# Fitting an antibody to a prophage tail component

The starting design is an antibody Fv modeled against strands and loops of the tail component encoded by prophage CP-933N of Escherichia coli. All structures and binding effects here are computed, and none has been tested experimentally.

Target: MKNLEKTLAVNTGALLTMSVSVNGGTPPYKYAWKKDGQPVEGQTADTFSKPNAQSADAGKYTCVVTDSAERAQSVTSVECTVTVSAAAG

Starting design: VH: EVQLVQSGAEVKKPGASVKVSCKASGYDFEGFSIHWVRQAPGQGLEWIGYIFLFDGLTTYRRKFQGRVTMTADTSTSTVYMELSSLRSEDTAVYYCARALDGSGGFAYWGQGTLVTVSS VL: DVQVTQSPSSLSASVGDRVTITCRSSQSDSGGSSGSQLSWYLHKPGKAPQLLIYEASTRASGVPDRFSGSGSGTDFTLTISSLQPEDFATYYCQQSYGGIRTFGQGTKVEIK

This is the structural model for those sequences.
Amino acid sequence: MKNLEKTLAVNTGALLTMSVSVNGGTPPYKYAWKKDGQPVEGQTADTFSKPNAQSADAGKYTCVVTDSAERAQSVTSVECTVTVSAAAG
Amino acid sequence: EVQLVQSGAEVKKPGASVKVSCKASGYDFEGFSIHWVRQAPGQGLEWIGYIFLFDGLTTYRRKFQGRVTMTADTSTSTVYMELSSLRSEDTAVYYCARALDGSGGFAYWGQGTLVTVSS
Amino acid sequence: DVQVTQSPSSLSASVGDRVTITCRSSQSDSGGSSGSQLSWYLHKPGKAPQLLIYEASTRASGVPDRFSGSGSGTDFTLTISSLQPEDFATYYCQQSYGGIRTFGQGTKVEIK
Repeated sequence: MKNLEKTLAVNTGALLTMSVSVNGGTPPYKYAWKKDGQPVEGQTADTFSKPNAQSADAGKYTCVVTDSAERAQSVTSVECTVTVSAAAG
Repeated sequence: EVQLVQSGAEVKKPGASVKVSCKASGYDFEGFSIHWVRQAPGQGLEWIGYIFLFDGLTTYRRKFQGRVTMTADTSTSTVYMELSSLRSEDTAVYYCARALDGSGGFAYWGQGTLVTVSS
Repeated sequence: DVQVTQSPSSLSASVGDRVTITCRSSQSDSGGSSGSQLSWYLHKPGKAPQLLIYEASTRASGVPDRFSGSGSGTDFTLTISSLQPEDFATYYCQQSYGGIRTFGQGTKVEIK
């Protein structure tokens, strides 16, 4: 599994993006992104993508990946701490 | 097109339970939460809780803890909210709602279900 | 629990007026990664609520430019720059904090 970086800094207005990659298990995979332990609605790909980052997007992100085995298995990424800063102009 | 279609009006007696359905279409059902919000006559909007369809995670407002249960049937893309031990103050229009992608604002709402609790 | 208070509870206004509604939360989104967010809704009797503003200041798709949101921390404002006939409704703010959603008590905007 390719995991998240432990930290990610973006400027307000920039694209907030991060991704995971899973080896092993039974494809296809399902992805759920969480911020501070709460689901981030609609982020269901191996790549989290939110344009126009805002201060409210700062937080601690993880991705839960579930495979399609008969008895589905899940792994959770490492936690990425995202900070959002005002642009220098 | 995202649609949330709710079950019809219910009339119940105090002490009974009610189960309201919300059928979702037009999006990846398992990628989102469904939230429930109610409005009693003459009152404001009151959030009840949500179910996240990916893993079935539920979170309920403390006031409803122990009386509300949210479940889902992924094969029919339908969420259910059951409220037990009904009282007259539970008379309200009940809405299901889905948030925007990544924002938390409720952009999509069901049409509402009137639940009337009277003796 | 988080408390969210709107001001005023009601107001009377004429078409063309500038209207300002405030929303105050008992819980700040200061201090980093809390994830709290504020949204504004318009609600008319017999209809589902309509999202106007999310993330404090972002207009939802299809919402006219006369609606704007501002604020941070515990204090937020919805402004309608020039009130139109279709804007007479009840307005709600809603904060998200710790996975819990809390609506303000509402502000009824009535025709003068």

HC and LC mark the antibody's heavy and light chains, numbered sequentially rather than by an antibody scheme. Residues without a chain label belong to the target.

The heavy chain makes most of the contacts. In CDR-H1, HC Gly31, HC Phe32 and HC Ser33 meet the target's Glu41–Gly42 loop, while HC Glu30 pairs with Lys30. CDR-H2 lays aromatic rings around Ala32 and Pro39 and pairs HC Asp55 with Lys34. In CDR-H3, HC Gly102 hydrogen-bonds to the Glu41 backbone, and LC Glu55 in CDR-L2 forms a salt bridge with Lys50.

## The heavy-chain loops and CDR-L1

Problem: What does HC Phe52→Asp + HC Asp101→Gln + LC Ser33→Asn do?

Solution: It is predicted to destabilize the complex greatly, and no reliable pose emerges. HC Phe52 lay against Ala32, Lys34 and Pro39, whereas the other two residues only grazed the target. Putting a short, charged side chain on that largely nonpolar patch is a plausible cause.

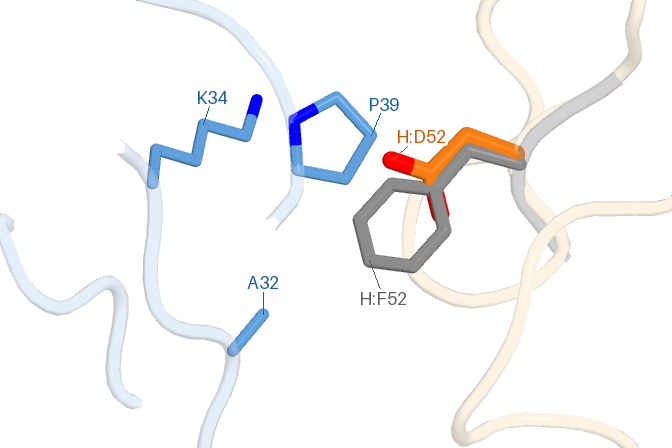
HC Phe52→Asp is laid onto the earlier pose, with the old side chain gray, the new one orange and target Ala32, Lys34 and Pro39 blue. In every panel, a dashed line is a polar contact in that particular model; the discussion ignores those that don't recur across predictions.

Problem: How does HC Phe32→Tyr + LC Ser33→Gly fare?

Solution: The pair is predicted to be helpful and is carried forward. HC Tyr32 preserves the ring packing against Glu41 and Gly42. LC Ser33 merely brushed Asp36 and Ala58, but glycine makes a backbone hydrogen bond with Gly59, perhaps because it lets CDR-L1 bend more freely. Either substitution could supply the gain.

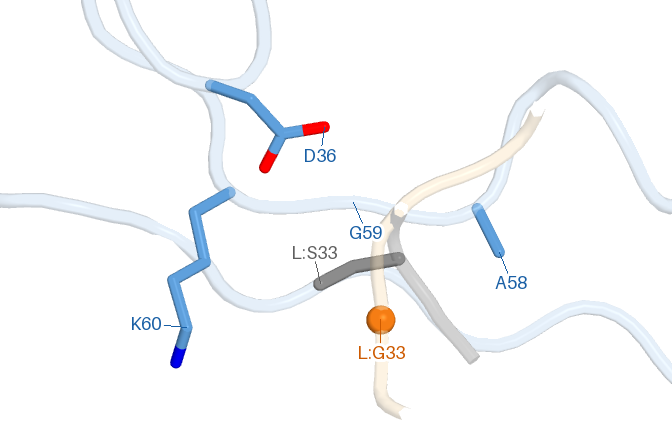
LC Ser33→Gly is shown with target Asp36, Ala58, Gly59 and Lys60.

Problem: What follows from HC Gly31→Leu + HC Tyr32→Arg + LC Ser34→His?

Solution: This design is predicted to be very harmful, and its placement is uncertain. HC Gly31 bonded to the Gly42 backbone, HC Tyr32 covered the same loop, and LC Ser34 hydrogen-bonded to Asp36. Added bulk or the missing ring may spoil these close fits.

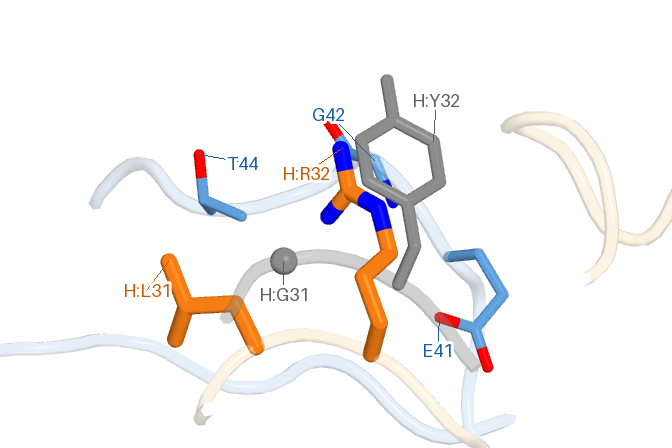
HC Tyr32→Arg and HC Gly31→Leu appear beside target Glu41, Gly42 and Thr44.

Problem: What is the effect of HC Gly102→Thr + LC Ser36→Lys?

Solution: Together they are predicted to destabilize the complex, leaving no dependable pose. Threonine branches close to the backbone and might disturb the bond from HC Gly102 to Glu41. The lysine, replacing a serine that skimmed Ala56, could also be responsible.

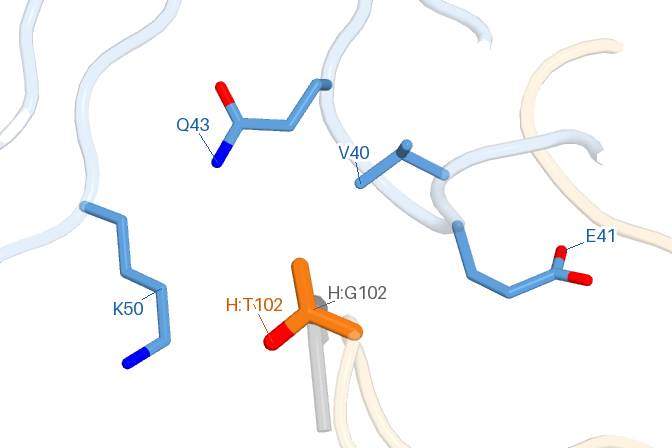
HC Gly102→Thr is shown with target Val40, Glu41, Gln43 and Lys50.

Problem: How does the complex respond to HC Phe52→Tyr + LC Gly33→Leu?

Solution: Strong destabilization is predicted, with no settled binding position. Tyrosine adds a hydroxyl to the ring that rested on Ala32, Lys34 and Pro39, where it may lack room. Leucine may resist the backbone shape that let LC Gly33 reach Gly59.

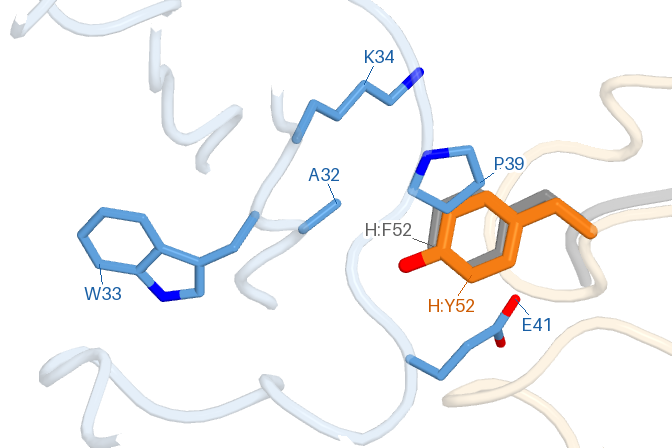
HC Phe52→Tyr appears among target Ala32, Trp33, Lys34, Pro39 and Glu41.

Problem: What about HC Phe52→Tyr + HC Asp101→Asn + LC Gly33→Ser?

Solution: The combination is predicted to be harmful. HC Tyr52 retains Pro39 but loses Ala32 and Lys34, suggesting that the hydroxyl shifts the ring, and LC Ser33 gives up the Gly59 bond. New contacts apparently fail to compensate: HC Asn101 rests on Gly42, HC Ser33 rests on Glu41, and the LC Ser34 backbone bonds to Asp36.

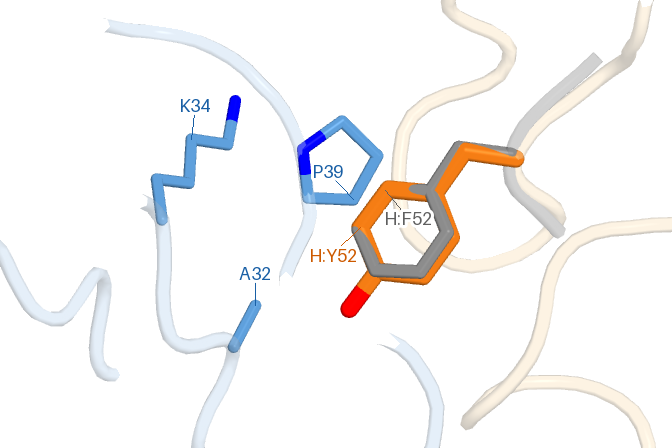
HC Phe52→Tyr is shown with target Ala32, Lys34 and Pro39.

Problem: What happens with HC Gly31→Tyr + HC Ser33→His + LC Gly99→Asn?

Solution: They are predicted to destabilize the complex severely, and the pose is unresolved. The two small heavy-chain residues hydrogen-bonded to Gly42 and Glu41, so rings may crowd that loop. LC Gly99 in CDR-L3 only grazed Gln38, and its share is unknown.

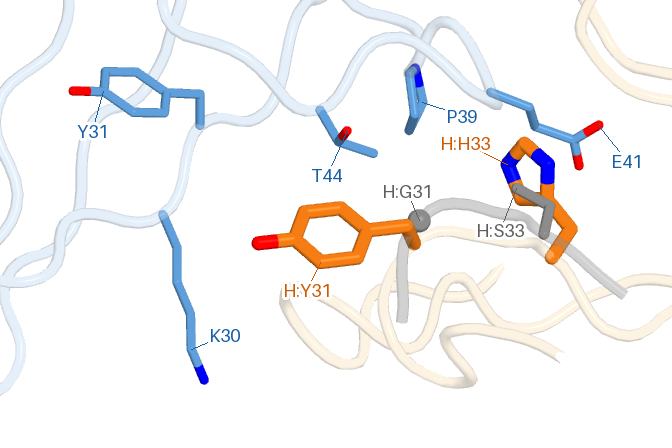
HC Gly31→Tyr and HC Ser33→His appear with target Lys30, Tyr31, Pro39, Glu41 and Thr44.

## CDR-H3 and the light-chain rim

Problem: What does HC Gly102→Asn do on its own?

Solution: It is predicted to stabilize the complex and joins the best design so far. The backbone bond to Glu41 survives, while the new side chain hydrogen-bonds to Gln43 and lies against Lys50. A small amide seems to suit this polar spot well enough to outweigh losing the salt bridge between LC Glu55 and Lys50.

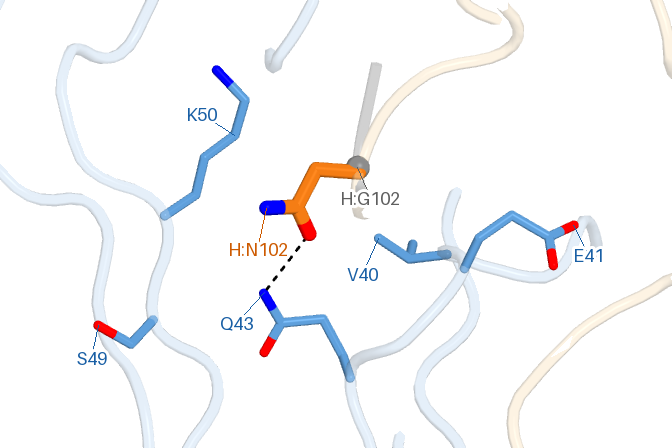
HC Gly102→Asn is shown with target Glu41, Gln43, Ser49 and Lys50.

Problem: How does HC Asp28→Met + LC Ser34→Thr + LC Glu55→His compare?

Solution: A harmful effect is predicted. The new residues pack against Thr44, Asp36 and Ala56 respectively, and the acid near Asp57 is gone. These contacts look favorable and do not explain the result.

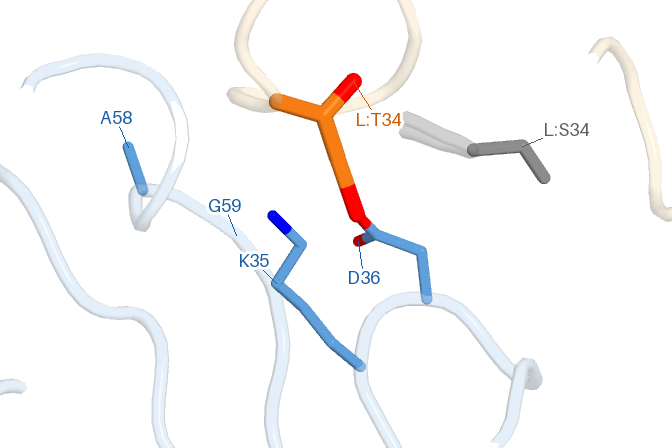
LC Ser34→Thr is shown near target Lys35, Asp36, Ala58 and Gly59, with the old binder laid onto the new pose.

Problem: What comes of HC Asp101→Ser + LC Gln37→Asp + LC Gly98→Lys?

Solution: The set is predicted to be helpful, and all three are kept. HC Ser101 turns a glancing contact with Glu41 into a hydrogen bond to its backbone. HC Asn102 gains packing against Gln43, and LC Glu55 regains Lys50. LC Asp37 and LC Lys98 only brush Ala56 and Gln38, though they could contribute indirectly.

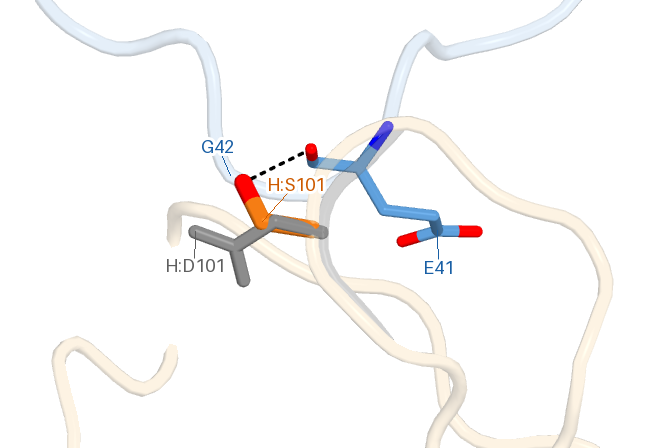
HC Asp101→Ser appears beside target Glu41 and Gly42.

Problem: Where does HC Ser101→Arg + HC Asn102→Gln + LC Gly99→Ser lead?

Solution: It is predicted to destabilize the complex greatly. HC Arg101 trades the Glu41 bond for bonds to Gly42 and Gln43, HC Gln102 keeps its hydrogen bonds but loses packing against Gln43, and LC Ser99 settles against Gln38. The contacts hardly explain so large a loss, although longer side chains might strain CDR-H3.

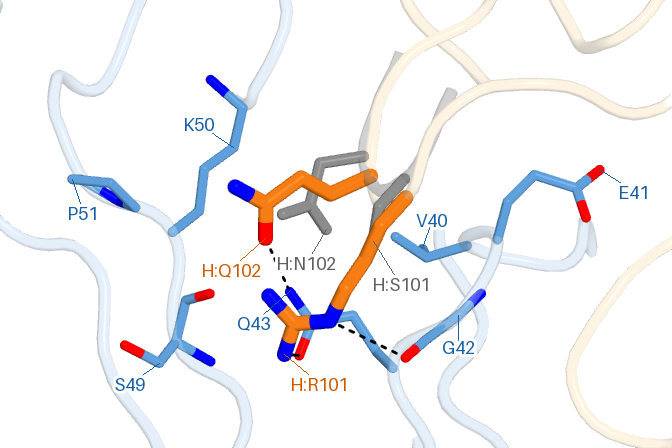
HC Asn102→Gln and HC Ser101→Arg are shown with target Glu41, Gly42, Gln43 and Lys50.

Problem: What does the single substitution LC Asp29→Leu do?

Solution: It is predicted to be very harmful, with no trustworthy pose. LC Asp29 had no lasting target contact, so the cause is probably indirect. The aspartate may support the shape of CDR-L1.

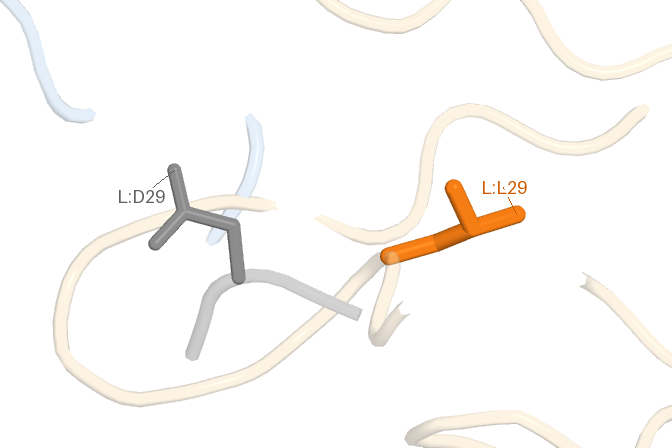
LC Asp29→Leu is laid onto the earlier pose, with no target residue close enough to draw.

## The aromatic contacts of CDR-H1 and CDR-H2

Problem: How does HC Tyr32→Lys + HC Leu100→Tyr + LC Lys98→Gln fare?

Solution: The complex is predicted to be much less stable, and its geometry is uncertain. HC Leu100 and LC Lys98 made only faint contacts, with Glu41 and Gln38. The likelier culprit is the loss of HC Tyr32, since flexible lysine offers no flat face to Glu41 and Gly42.

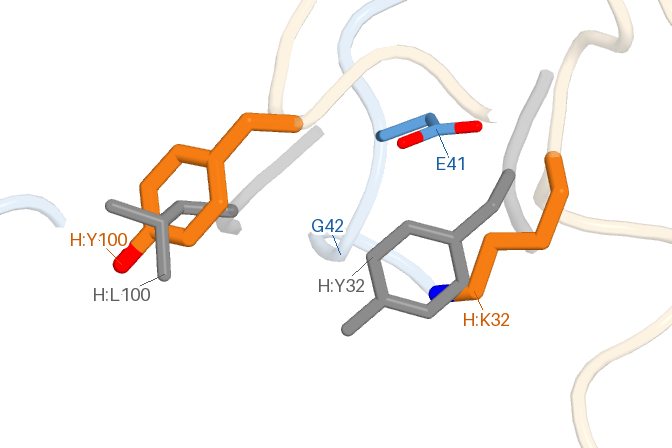
HC Tyr32→Lys and HC Leu100→Tyr appear with target Glu41 and Gly42.

Problem: What results from HC Phe54→Asp + HC Leu57→Glu + LC Gly35→Phe?

Solution: These are predicted to be highly harmful, and no clear pose remains. HC Phe54 covered Lys30, Tyr31, Ala32 and Val64, while HC Leu57 skimmed Lys34, Gly37 and Pro39. Despite the nearby lysines, acids probably cannot replace that nonpolar contact. The ring at LC position 35 may also crowd Ser55 and Ala56.

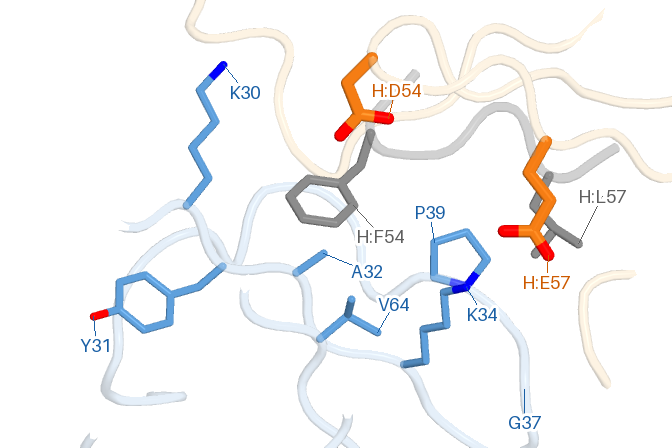
HC Phe54→Asp and HC Leu57→Glu are laid onto the earlier pose near target Lys30, Tyr31, Ala32, Lys34, Pro39 and Val64.

Problem: What about HC Phe52→His + LC Ser36→Arg + LC Glu55→Arg?

Solution: This design is predicted to destabilize the complex sharply and cannot be placed reliably. Histidine is smaller and more polar than the phenylalanine on Ala32, Lys34 and Pro39. LC Arg55 may repel Lys50, the former salt-bridge partner, and LC Arg36 adds bulk near Ala56.

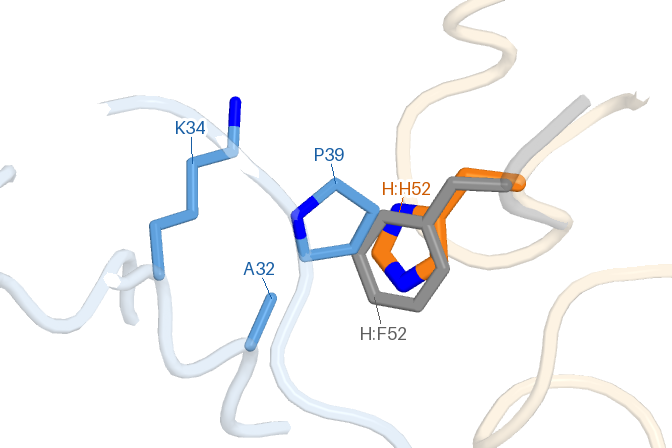
HC Phe52→His is shown with target Ala32, Lys34 and Pro39.

## Around target Glu41

Problem: What is the effect of HC Ser101→Asp + LC Ala56→Val + LC Ile100→Leu?

Solution: They are predicted to stabilize the complex, giving a new best design so far. Restoring HC Asp101 gives up a bond to the Glu41 backbone, and Glu41 exchanges a hydrogen bond with HC Ser33 for one with HC His35. Neither light-chain position steadily touches the target before or after. They may adjust loop packing, but the source of the gain is unclear.

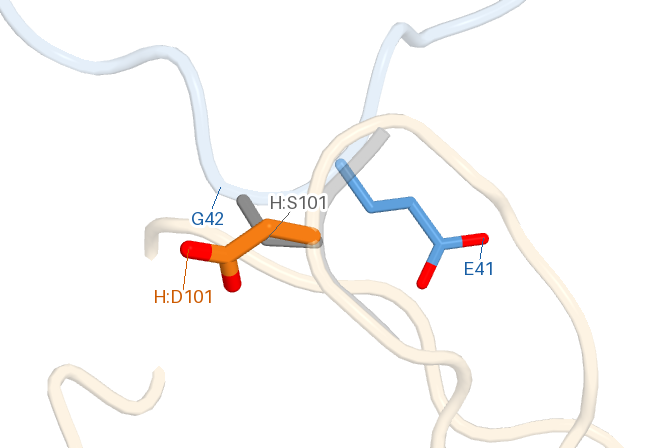
HC Ser101→Asp appears beside target Glu41 and Gly42.

Problem: How does HC Ala99→Thr + HC Asp101→Tyr + LC Asp37→Ser compare?

Solution: It is predicted to be very harmful, despite added contacts. HC Thr99 presses against Glu41, HC Tyr101 engages Gly42 and Gln43, and HC Asn102 bonds to the Ser49 backbone, while LC Ser37 loses touch with Ala56. Glu41 switches back from HC His35 to HC Ser33, so extra bulk may displace it from a better arrangement.

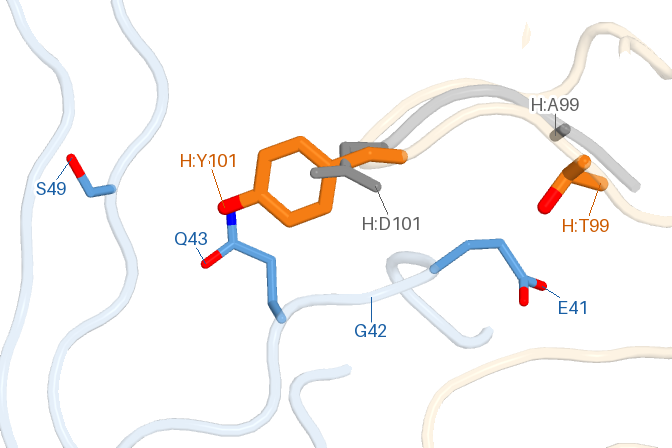
HC Asp101→Tyr and HC Ala99→Thr are shown with target Glu41, Gly42, Gln43 and Ser49.

## The whole interface

The best design overall carries HC Phe32→Tyr + HC Gly102→Asn + LC Ser33→Gly + LC Gln37→Asp + LC Ala56→Val + LC Gly98→Lys + LC Ile100→Leu. It is predicted to form a far more stable complex than the starting design, with a confidently modeled interface.

Final design: VH: EVQLVQSGAEVKKPGASVKVSCKASGYDFEGYSIHWVRQAPGQGLEWIGYIFLFDGLTTYRRKFQGRVTMTADTSTSTVYMELSSLRSEDTAVYYCARALDNSGGFAYWGQGTLVTVSS VL: DVQVTQSPSSLSASVGDRVTITCRSSQSDSGGGSGSDLSWYLHKPGKAPQLLIYEVSTRASGVPDRFSGSGSGTDFTLTISSLQPEDFATYYCQQSYKGLRTFGQGTKVEIK

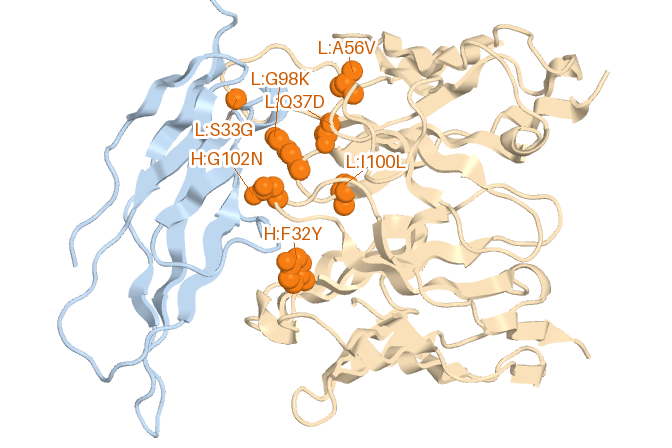
The final complex shows the target in pale blue and the binder in pale orange, with side chains that differ from the start as orange spheres.

The predictions favor a close, hydrogen-bonded grip on the target's Pro39–Gln43 loop. It comes from small residues at HC Gly31, HC Ser33 and HC Ser103, a ring at HC Tyr32, a partner for Glu41 at HC His35, and a short amide at HC Asn102, the only gain traced to a single substitution. They also favor phenylalanines at HC positions 52 and 54 over the Ala32 patch, HC Tyr50 beside Gln38 and Pro39, and a flexible LC Gly33. The acids HC Glu30, HC Asp55 and LC Glu55 face Lys30, Lys34 and Lys50.

The predictions disfavor polar replacements for the CDR-H2 phenylalanines, long cations at HC position 32, and bulky residues at HC positions 31, 33 and 101, although these lessons rest on combined substitutions. They also favor keeping LC Asp29, where leucine alone is predicted to be very harmful even though the aspartate makes no steady contact with the target.